# Side-chain replacements in a minibinder against a PadR family regulator

The target was a PadR family transcriptional regulator from Actinomycetes.

Target sequence: MGKLLTEMLKGTLEGIVLAILSGRPAYGYEITAWLRDQGFSDIAEGTVYALLVRIERRGLVDVEKVPSEKGPPRKVYSLNAQGREYLEEFWRTWSFLAERLEQLREEGK

Starting binder sequence: SREELLFLLFQVLEYVEYEGINIEEAIVLFESLSEEELREVVDTLRSLPESERKAYIEQKKAEVRAAREAAEAASR

In silico complex, binder last:
């Protein structure tokens, strides 16, 4: 049961993270904490960090590096225009998939 | 706490990225550390001169890598 959820989350976790950021900017650890609070508790912490690195490299988010007097800057992520465009495509794709799955479920009755 | 663990881990990884160190391996190594071990790393990095941080991170990565390899060998 938890293994099936993990497999189904592959390929959608990126869209979920972008959707979280569409609401407001956040530190990476806050994104991970939110995911766990919403019931995505089996996601490894490092998985979210790696995903954020990839999203940044693809130009889907802006990163503000907030200076610290005694350490390196902290990263604050925010969704940029390119990321919002990708998120809209994600929602359209999800709707298509959901519709096809419902059709299949009805056909098997 | 789980939230404190997340905060510390992400802080360490942000230091790693700032220093231009390979992040993919660092994620694997540092996510295996306890909250207390991560706190020690963060506290050390904060106290070090900026010029020494990269070397410390590389040393810590090697230390964690060696500990994982030793634990793996002992479990055979």
């Amino acid at each position: 049961m938890g293994k099936l959820l993990t497999e189904m989350l592959k390929g959608t976790l990126e869209g979920i993270v972008l959707a979280i950021l569409s609401g407001r900017p956040a530190y990476g650890y806050e994104i991970t904490a939110w995911l766990r609070d919403q019931g995505f508790s089996d996601i490894a912490e490092g998985t979210v960090y790696a995903l954020l690195v990839r999203i940044e490299r693809r130009g889907l988010v802006d990163v503000e590096k907030v200076p610290s007097e005694k350490g390196p800057p902290r990263k604050v992520y925010s969704l940029n225009a390119q990321g919002r465009e990708y998120l809209e495509e994600f929602w359209r794709t999800w709707s298509f998939l959901a519709e096809r799955l419902e059709q299949l479920r009805e056909e098997g009755k | 706490s789980r939230e404190e663990l997340l905060f510390l881990l992400f802080q360490v990884l942000e230091y790693v990225e700032y220093e231009g160190i390979n992040i993919e391996e660092a994620i694997v190594l540092f996510e295996s550390l306890s909250e207390e071990e991560l706190r020690e790393v963060v506290d050390t990095l904060r106290s070090l001169p900026e010029s020494e941080r990269k070397a410390y991170i590389e040393q810590k990565k090697a230390e964690v890598r060696a500990a994982r390899e030793a634990a793996e060998a002992a479990s055979r």

Binding was never measured; all structures and outcomes here are computed predictions.

1. Once E31Y was in the binder's sequence, predicted affinity was far lower. E31, in helix 2, had formed a hydrogen bond to the backbone of target G46, whereas the tyrosine variant could not be placed reliably on the target. A bulky ring may fit poorly where a carboxylate had approached the backbone so closely. The starting design remained the parent sequence.

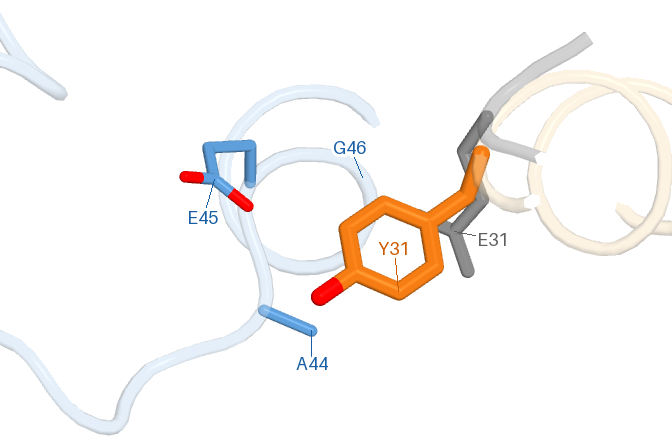
E31Y beside target A44, E45 and G46, with the old side chain in gray, the new one in orange and target residues in blue. Dashes in these pictures mark polar contacts in a single prediction; the text counts only contacts that most of the models share.

2. Under R46E, in helix 3, the modelled interface became neither stronger nor weaker. The arginine had only grazed target K70, and the glutamate rested against it. An acid might seem the better neighbour for a lysine, but no salt bridge appeared, and the replacement was not kept.

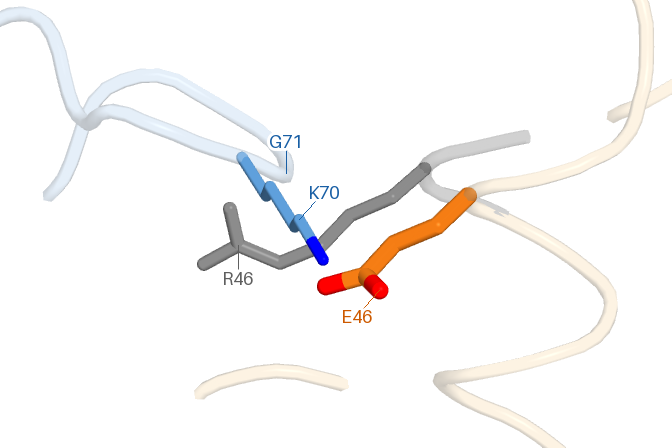
R46E with target K70 and G71.

3. With L13I and E14Q together in helix 1, the binder was predicted to hold the target far more loosely. Both original residues had packed against target Y49 and made backbone hydrogen bonds to it, and E14 had formed a salt bridge with target R74. The variant had no dependable binding position and was dropped. Either the lost charge or isoleucine's branching near the backbone could have been responsible.

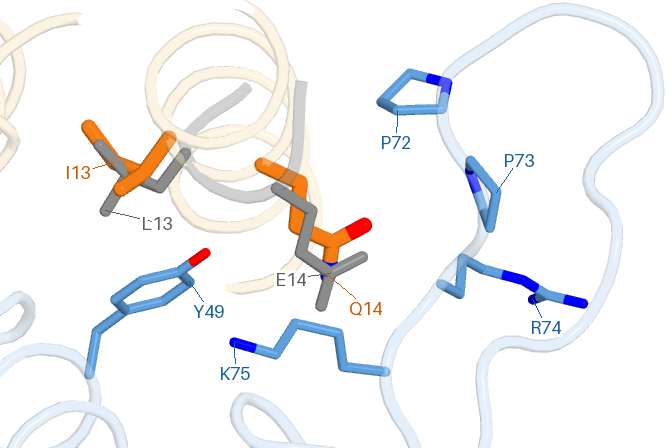
L13I and E14Q with target Y49, R74 and K75.

4. The computed verdict on R53Q was greatly reduced binding. R53, in helix 4, had made only glancing contact with target K70 and G71, yet the variant gave no trustworthy model of the complex. Such marginal contacts do not explain so large a loss. The parent sequence kept its arginine.

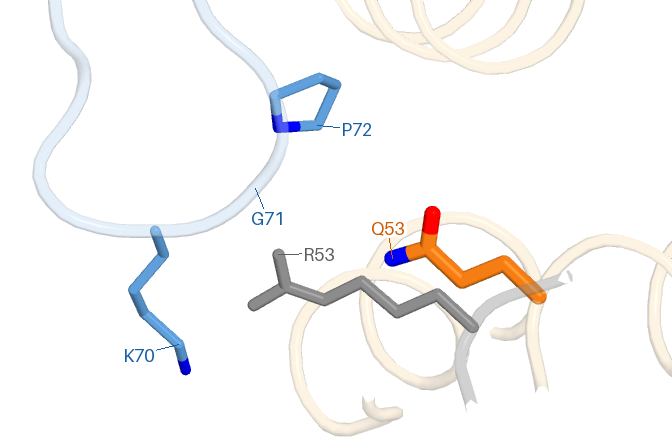
R53Q with target K70, G71 and P72.

5. With E3Y in helix 1, expected affinity was higher. The glutamate had scarcely reached target A33, while the tyrosine lay against target A33 and D37 and made a hydrogen bond to D37. Nearby, binder R2 moved away from the like-charged target R36 and switched its salt bridge from target E45 to D37, and binder L5 met target E45. The ring probably covered this target helix better while removing a negative charge near D37. This variant became the parent sequence.

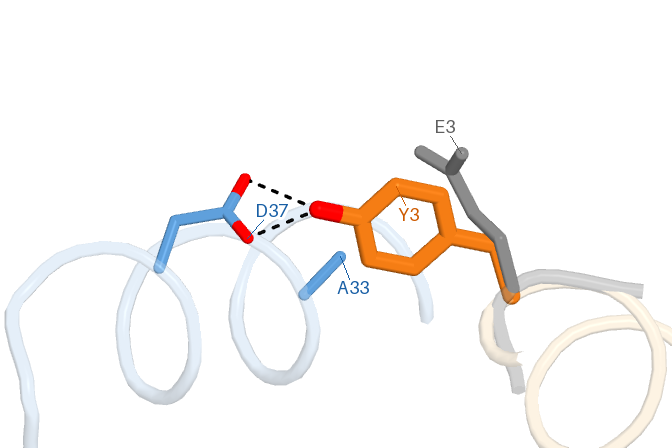
E3Y with target A33 and D37.

6. Under E31D, the predicted interface stayed about as strong as before. The shorter acid preserved the hydrogen bond to the backbone of target G46 and packed against that residue, but sat close to the negative charge of target E45. Binder E14 also lost its backbone hydrogen bond to target Y49. Gains and losses may have cancelled, and the parent sequence was unchanged.

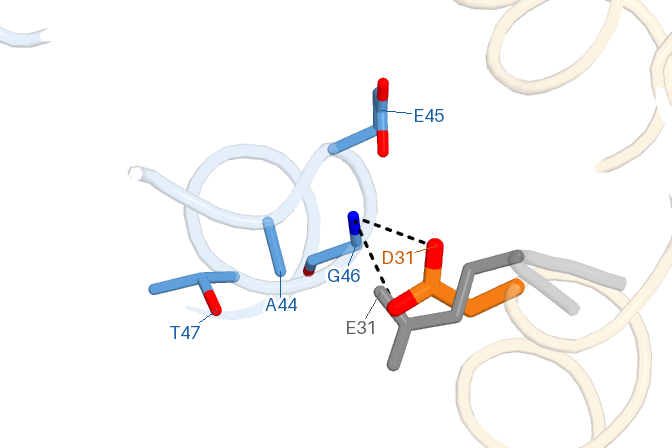
E31D with target A44, E45, G46 and T47.

7. Once L6A was introduced, the binder was predicted to bind more tightly. In helix 1, L6 had touched target T32, A33 and E45, of which alanine reached only E45. However, binder F10 gained contact with target T32, and binder R2 returned its salt bridge from target D37 to E45, although this brought it near target R36 again. Binder L5 lost contact with target E45. The smaller side chain may have let its neighbours settle more favorably. L6A was carried forward with E3Y.

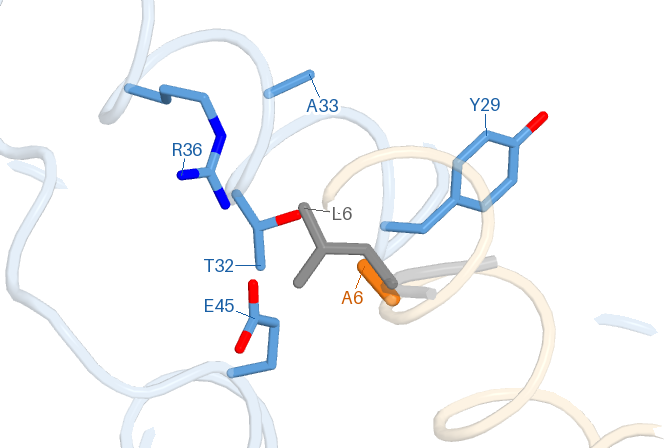
L6A with target T32, A33, R36 and E45.

8. For F10Y combined with I27L, the prediction was sharply reduced binding. F10, in helix 1, had nestled among target G28, Y29, T32, E45, V48 and Y49. Tyrosine made hydrogen bonds to target T32 and the backbone of E45 and Y49, but no longer packed against T32 or V48. In helix 2, L27 kept the isoleucine's contacts with target G46, Y49 and A50. Elsewhere, binder R2 lost its salt bridge and binder L13 its backbone hydrogen bond to target Y49. Accommodating a hydroxyl may have disturbed a snug site, although the effect of I27L could not be separated out. Neither replacement was kept.

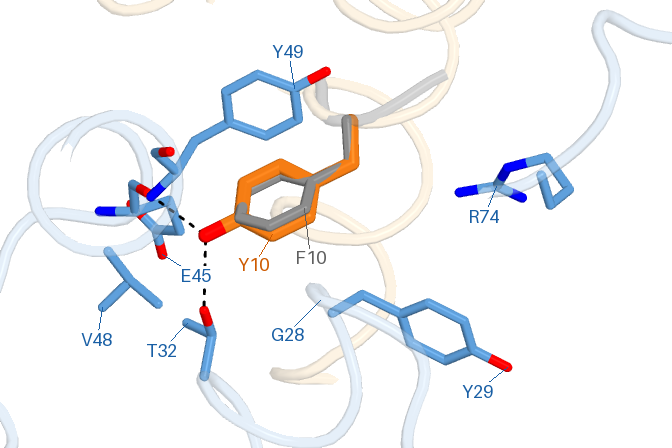
F10Y with target G28, Y29, T32, E45, V48 and Y49.

9. Once L13V was in the sequence, computed affinity was much lower. Valine still touched target Y49 but lacked the leucine's backbone hydrogen bond to it, and binder E17 stopped packing against the same tyrosine. Valine is shorter, branches at the β-carbon and suits helices less well, so it may have disturbed the seating of helix 1 around target Y49. The parent sequence retained L13.

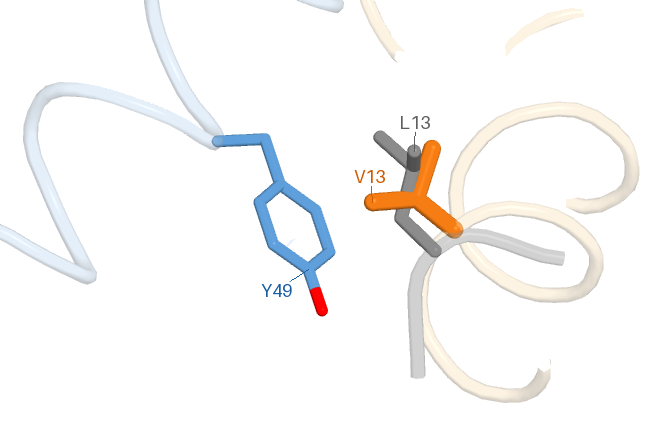
L13V with target Y49.

10. Under F10P and R46T together, the modelled interface became far weaker. Of the target residues that had surrounded F10, proline touched only E45, while threonine contacted target K70 as R46 had in the parent sequence. Helix 1 suffered more widely: R2 lost its salt bridge to target E45, Q11 its contact with target R74, and E14 its packing against target Y49. Proline, which removes the ring and interrupts helical hydrogen bonding, was the likelier cause, though it was not tested alone. Both replacements were discarded.

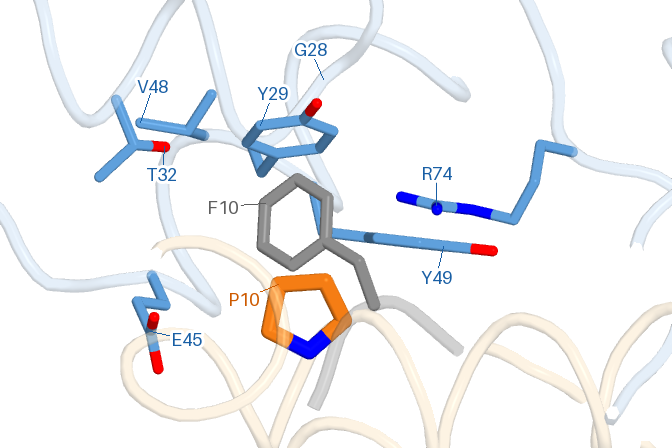
F10P with target G28, Y29, T32, E45, V48 and Y49.

11. With Y15Q, the binder was expected to bind much more loosely. Y15, in helix 1, had lain against G71 and P72 in a target loop, and no reliable bound arrangement emerged with glutamine. Aromatic rings pack well against proline and the exposed backbone of glycine, a role that a flexible amide probably could not fill. The tyrosine stayed.

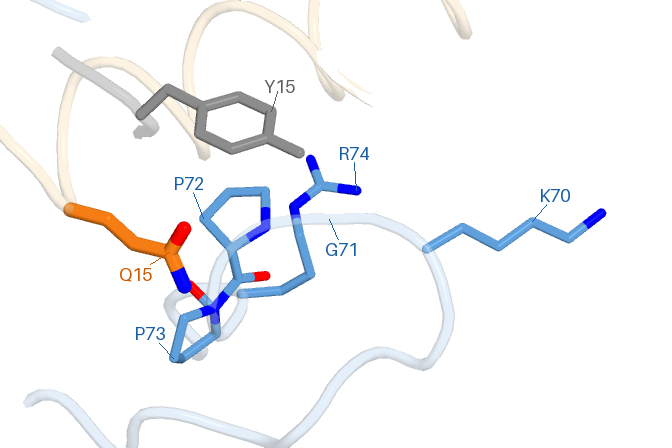
Y15Q, laid onto the parent sequence's pose, with target K70, G71, P72 and P73.

12. The computed verdict on L13W was essentially unchanged binding. Tryptophan kept contact with target Y49 and extended to target E45 and G46, but gave up the backbone hydrogen bond to Y49. Binder Y18 gained contact with target P72, while binder Q11 lost contact with target R74. The site apparently had room for a large ring, whose extra packing may only have offset the losses. The variant was not adopted.

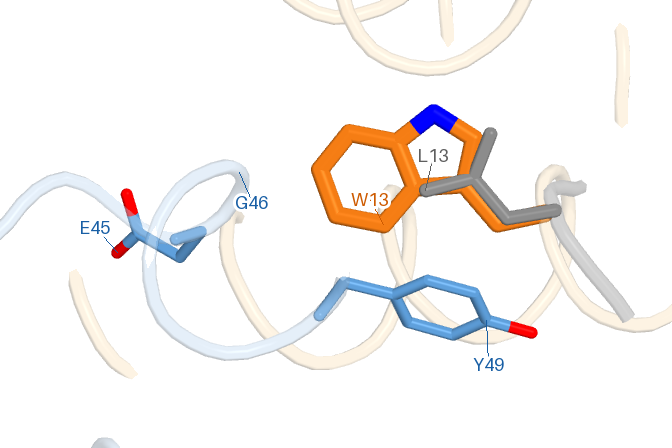
L13W with target E45, G46 and Y49.

13. Once E31D and R46E were both in the sequence, predicted affinity was higher. E31 had made hydrogen bonds to the backbone of target E45 and G46; aspartate kept the bond to G46 and packed against it, still near the charge of E45. Binder E46 touched target K70 as the arginine had, and binder F7 gained contact with target R74. Each replacement had been neutral alone, but in earlier parent sequences, so the gain could reflect either their pairing or the changed background. Both joined E3Y and L6A in the parent sequence.

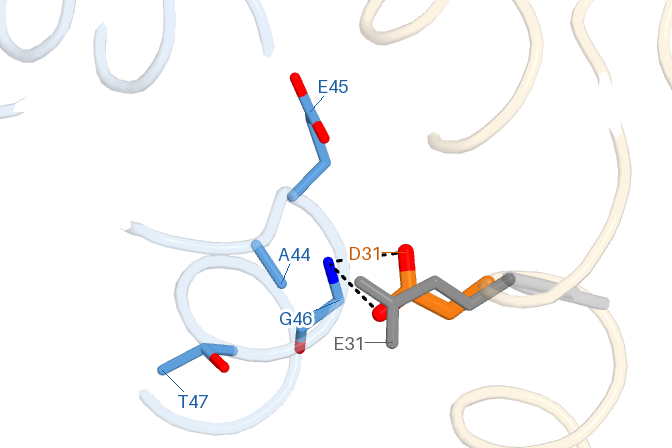
E31D with target A44, E45, G46 and T47.

14. Under E14L, the interface was predicted to weaken. E14 had packed against target Y49, P72, R74 and K75 and formed a salt bridge with R74; leucine kept only the packing against R74 and K75. New contacts from binder L5 to target E45 and from binder Y18 to target P72 evidently did not compensate. This basic stretch of target strand seemed to prefer an acidic partner, and E14 was retained.

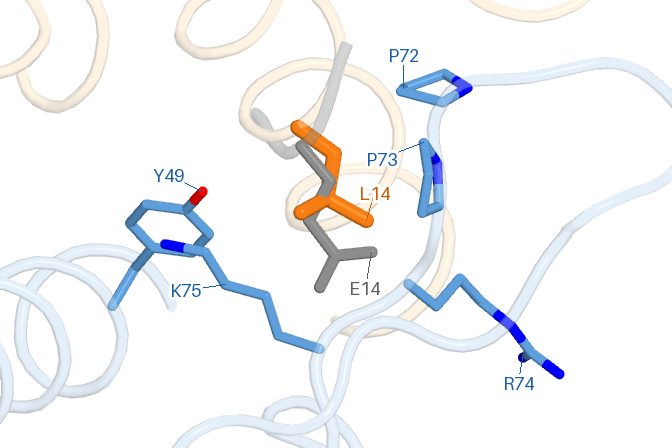
E14L with target Y49, P72, R74 and K75.

15. With E50K in helix 4, the modelled binder bound about as before. Neither side chain made persistent contact with the target, which probably explains why reversing the charge mattered so little. The parent sequence stayed the same.

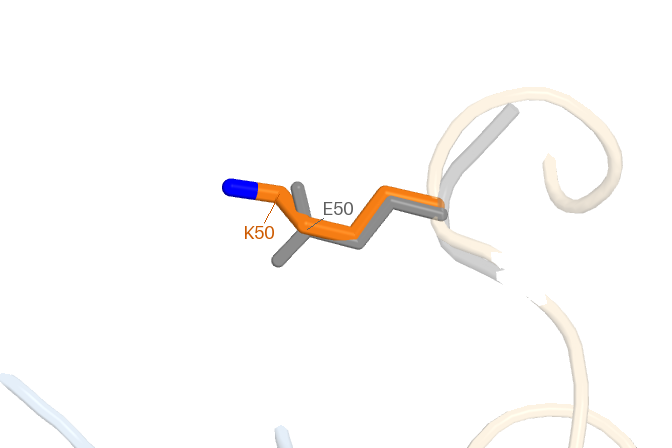
E50K, with no target residue near enough to be drawn.

16. The verdict on Q11L was improved binding in the prediction. In helix 1, glutamine had touched target R74, while leucine spanned both R74 and P72. Binder E14 gained a hydrogen bond to the backbone of target K75 and left target P72, which binder Y18 now contacted; binder F7 left target R74. Leucine plausibly suited the nonpolar surface formed by the proline ring and the arginine's hydrocarbon stem. Q11L entered the parent sequence.

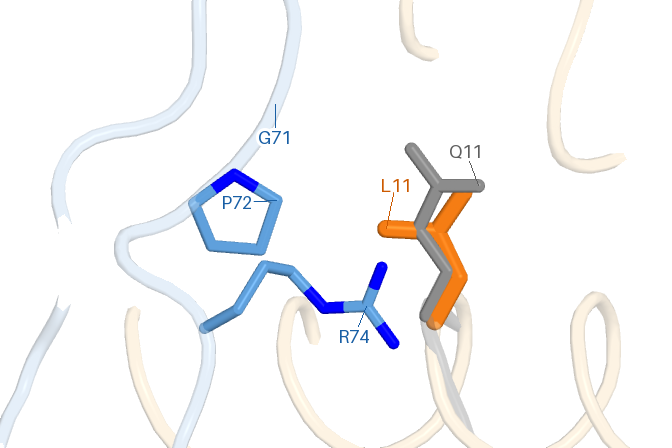
Q11L with target G71, P72 and R74.

17. Once L13M was in place, expected affinity was lower. Methionine reproduced the leucine's packing and backbone hydrogen bond with target Y49, but binder E14, E17 and I23 all stopped packing against that tyrosine. New contacts elsewhere, including binder F10 with target L52, apparently counted for less. The longer side chain may have loosened the cluster around target Y49, and the replacement was not kept.

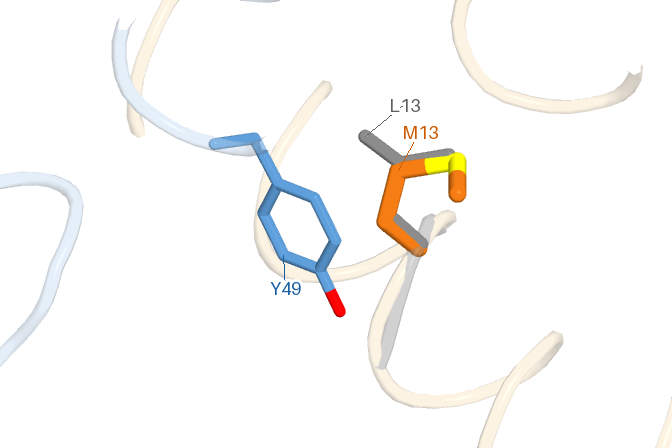
L13M with target Y49.

The best design overall was variant 16, which carried E3Y, L6A, Q11L, E31D and R46E and was predicted to bind far better than the starting design.

Final binder sequence: SRYELAFLLFLVLEYVEYEGINIEEAIVLFDSLSEEELREVVDTLESLPESERKAYIEQKKAEVRAAREAAEAASR

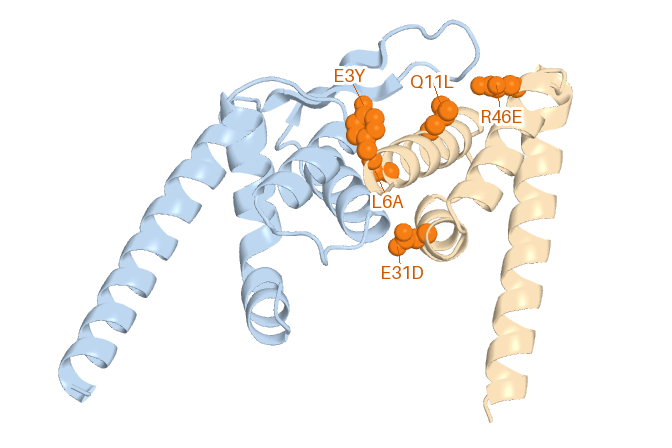
The whole final complex, with the target in pale blue, the binder in pale orange and the side chains that differ from the start as orange spheres.

Against this target, the predictions favored an interface carried mainly by binder helix 1. At its centre, phenylalanine at position 10 filled the site lined by target Y29, T32, V48 and Y49, while leucine at 13 joined binder E14, E17, I23 and I27 around target Y49. The target's loop and strand from K70 to K75 were best met by tyrosine at binder position 15, leucine at 11 and glutamate at 14, which paired with target R74. Near the binder's N-terminus, tyrosine at 3 and a small residue at 6 were preferred. Binder position 31 suited an acid able to reach the backbone of target G46, with aspartate giving a gain only in the variant that also had R46E. Binder R53 was worth preserving, for reasons its contacts left unclear.

The predictions argued against valine or methionine at binder position 13, leucine in place of the acid at 14, glutamine at 15 and tyrosine at 31. Variants with tyrosine or proline at 10, or with L13I and E14Q, also fared poorly, although these replacements were tested only in pairs.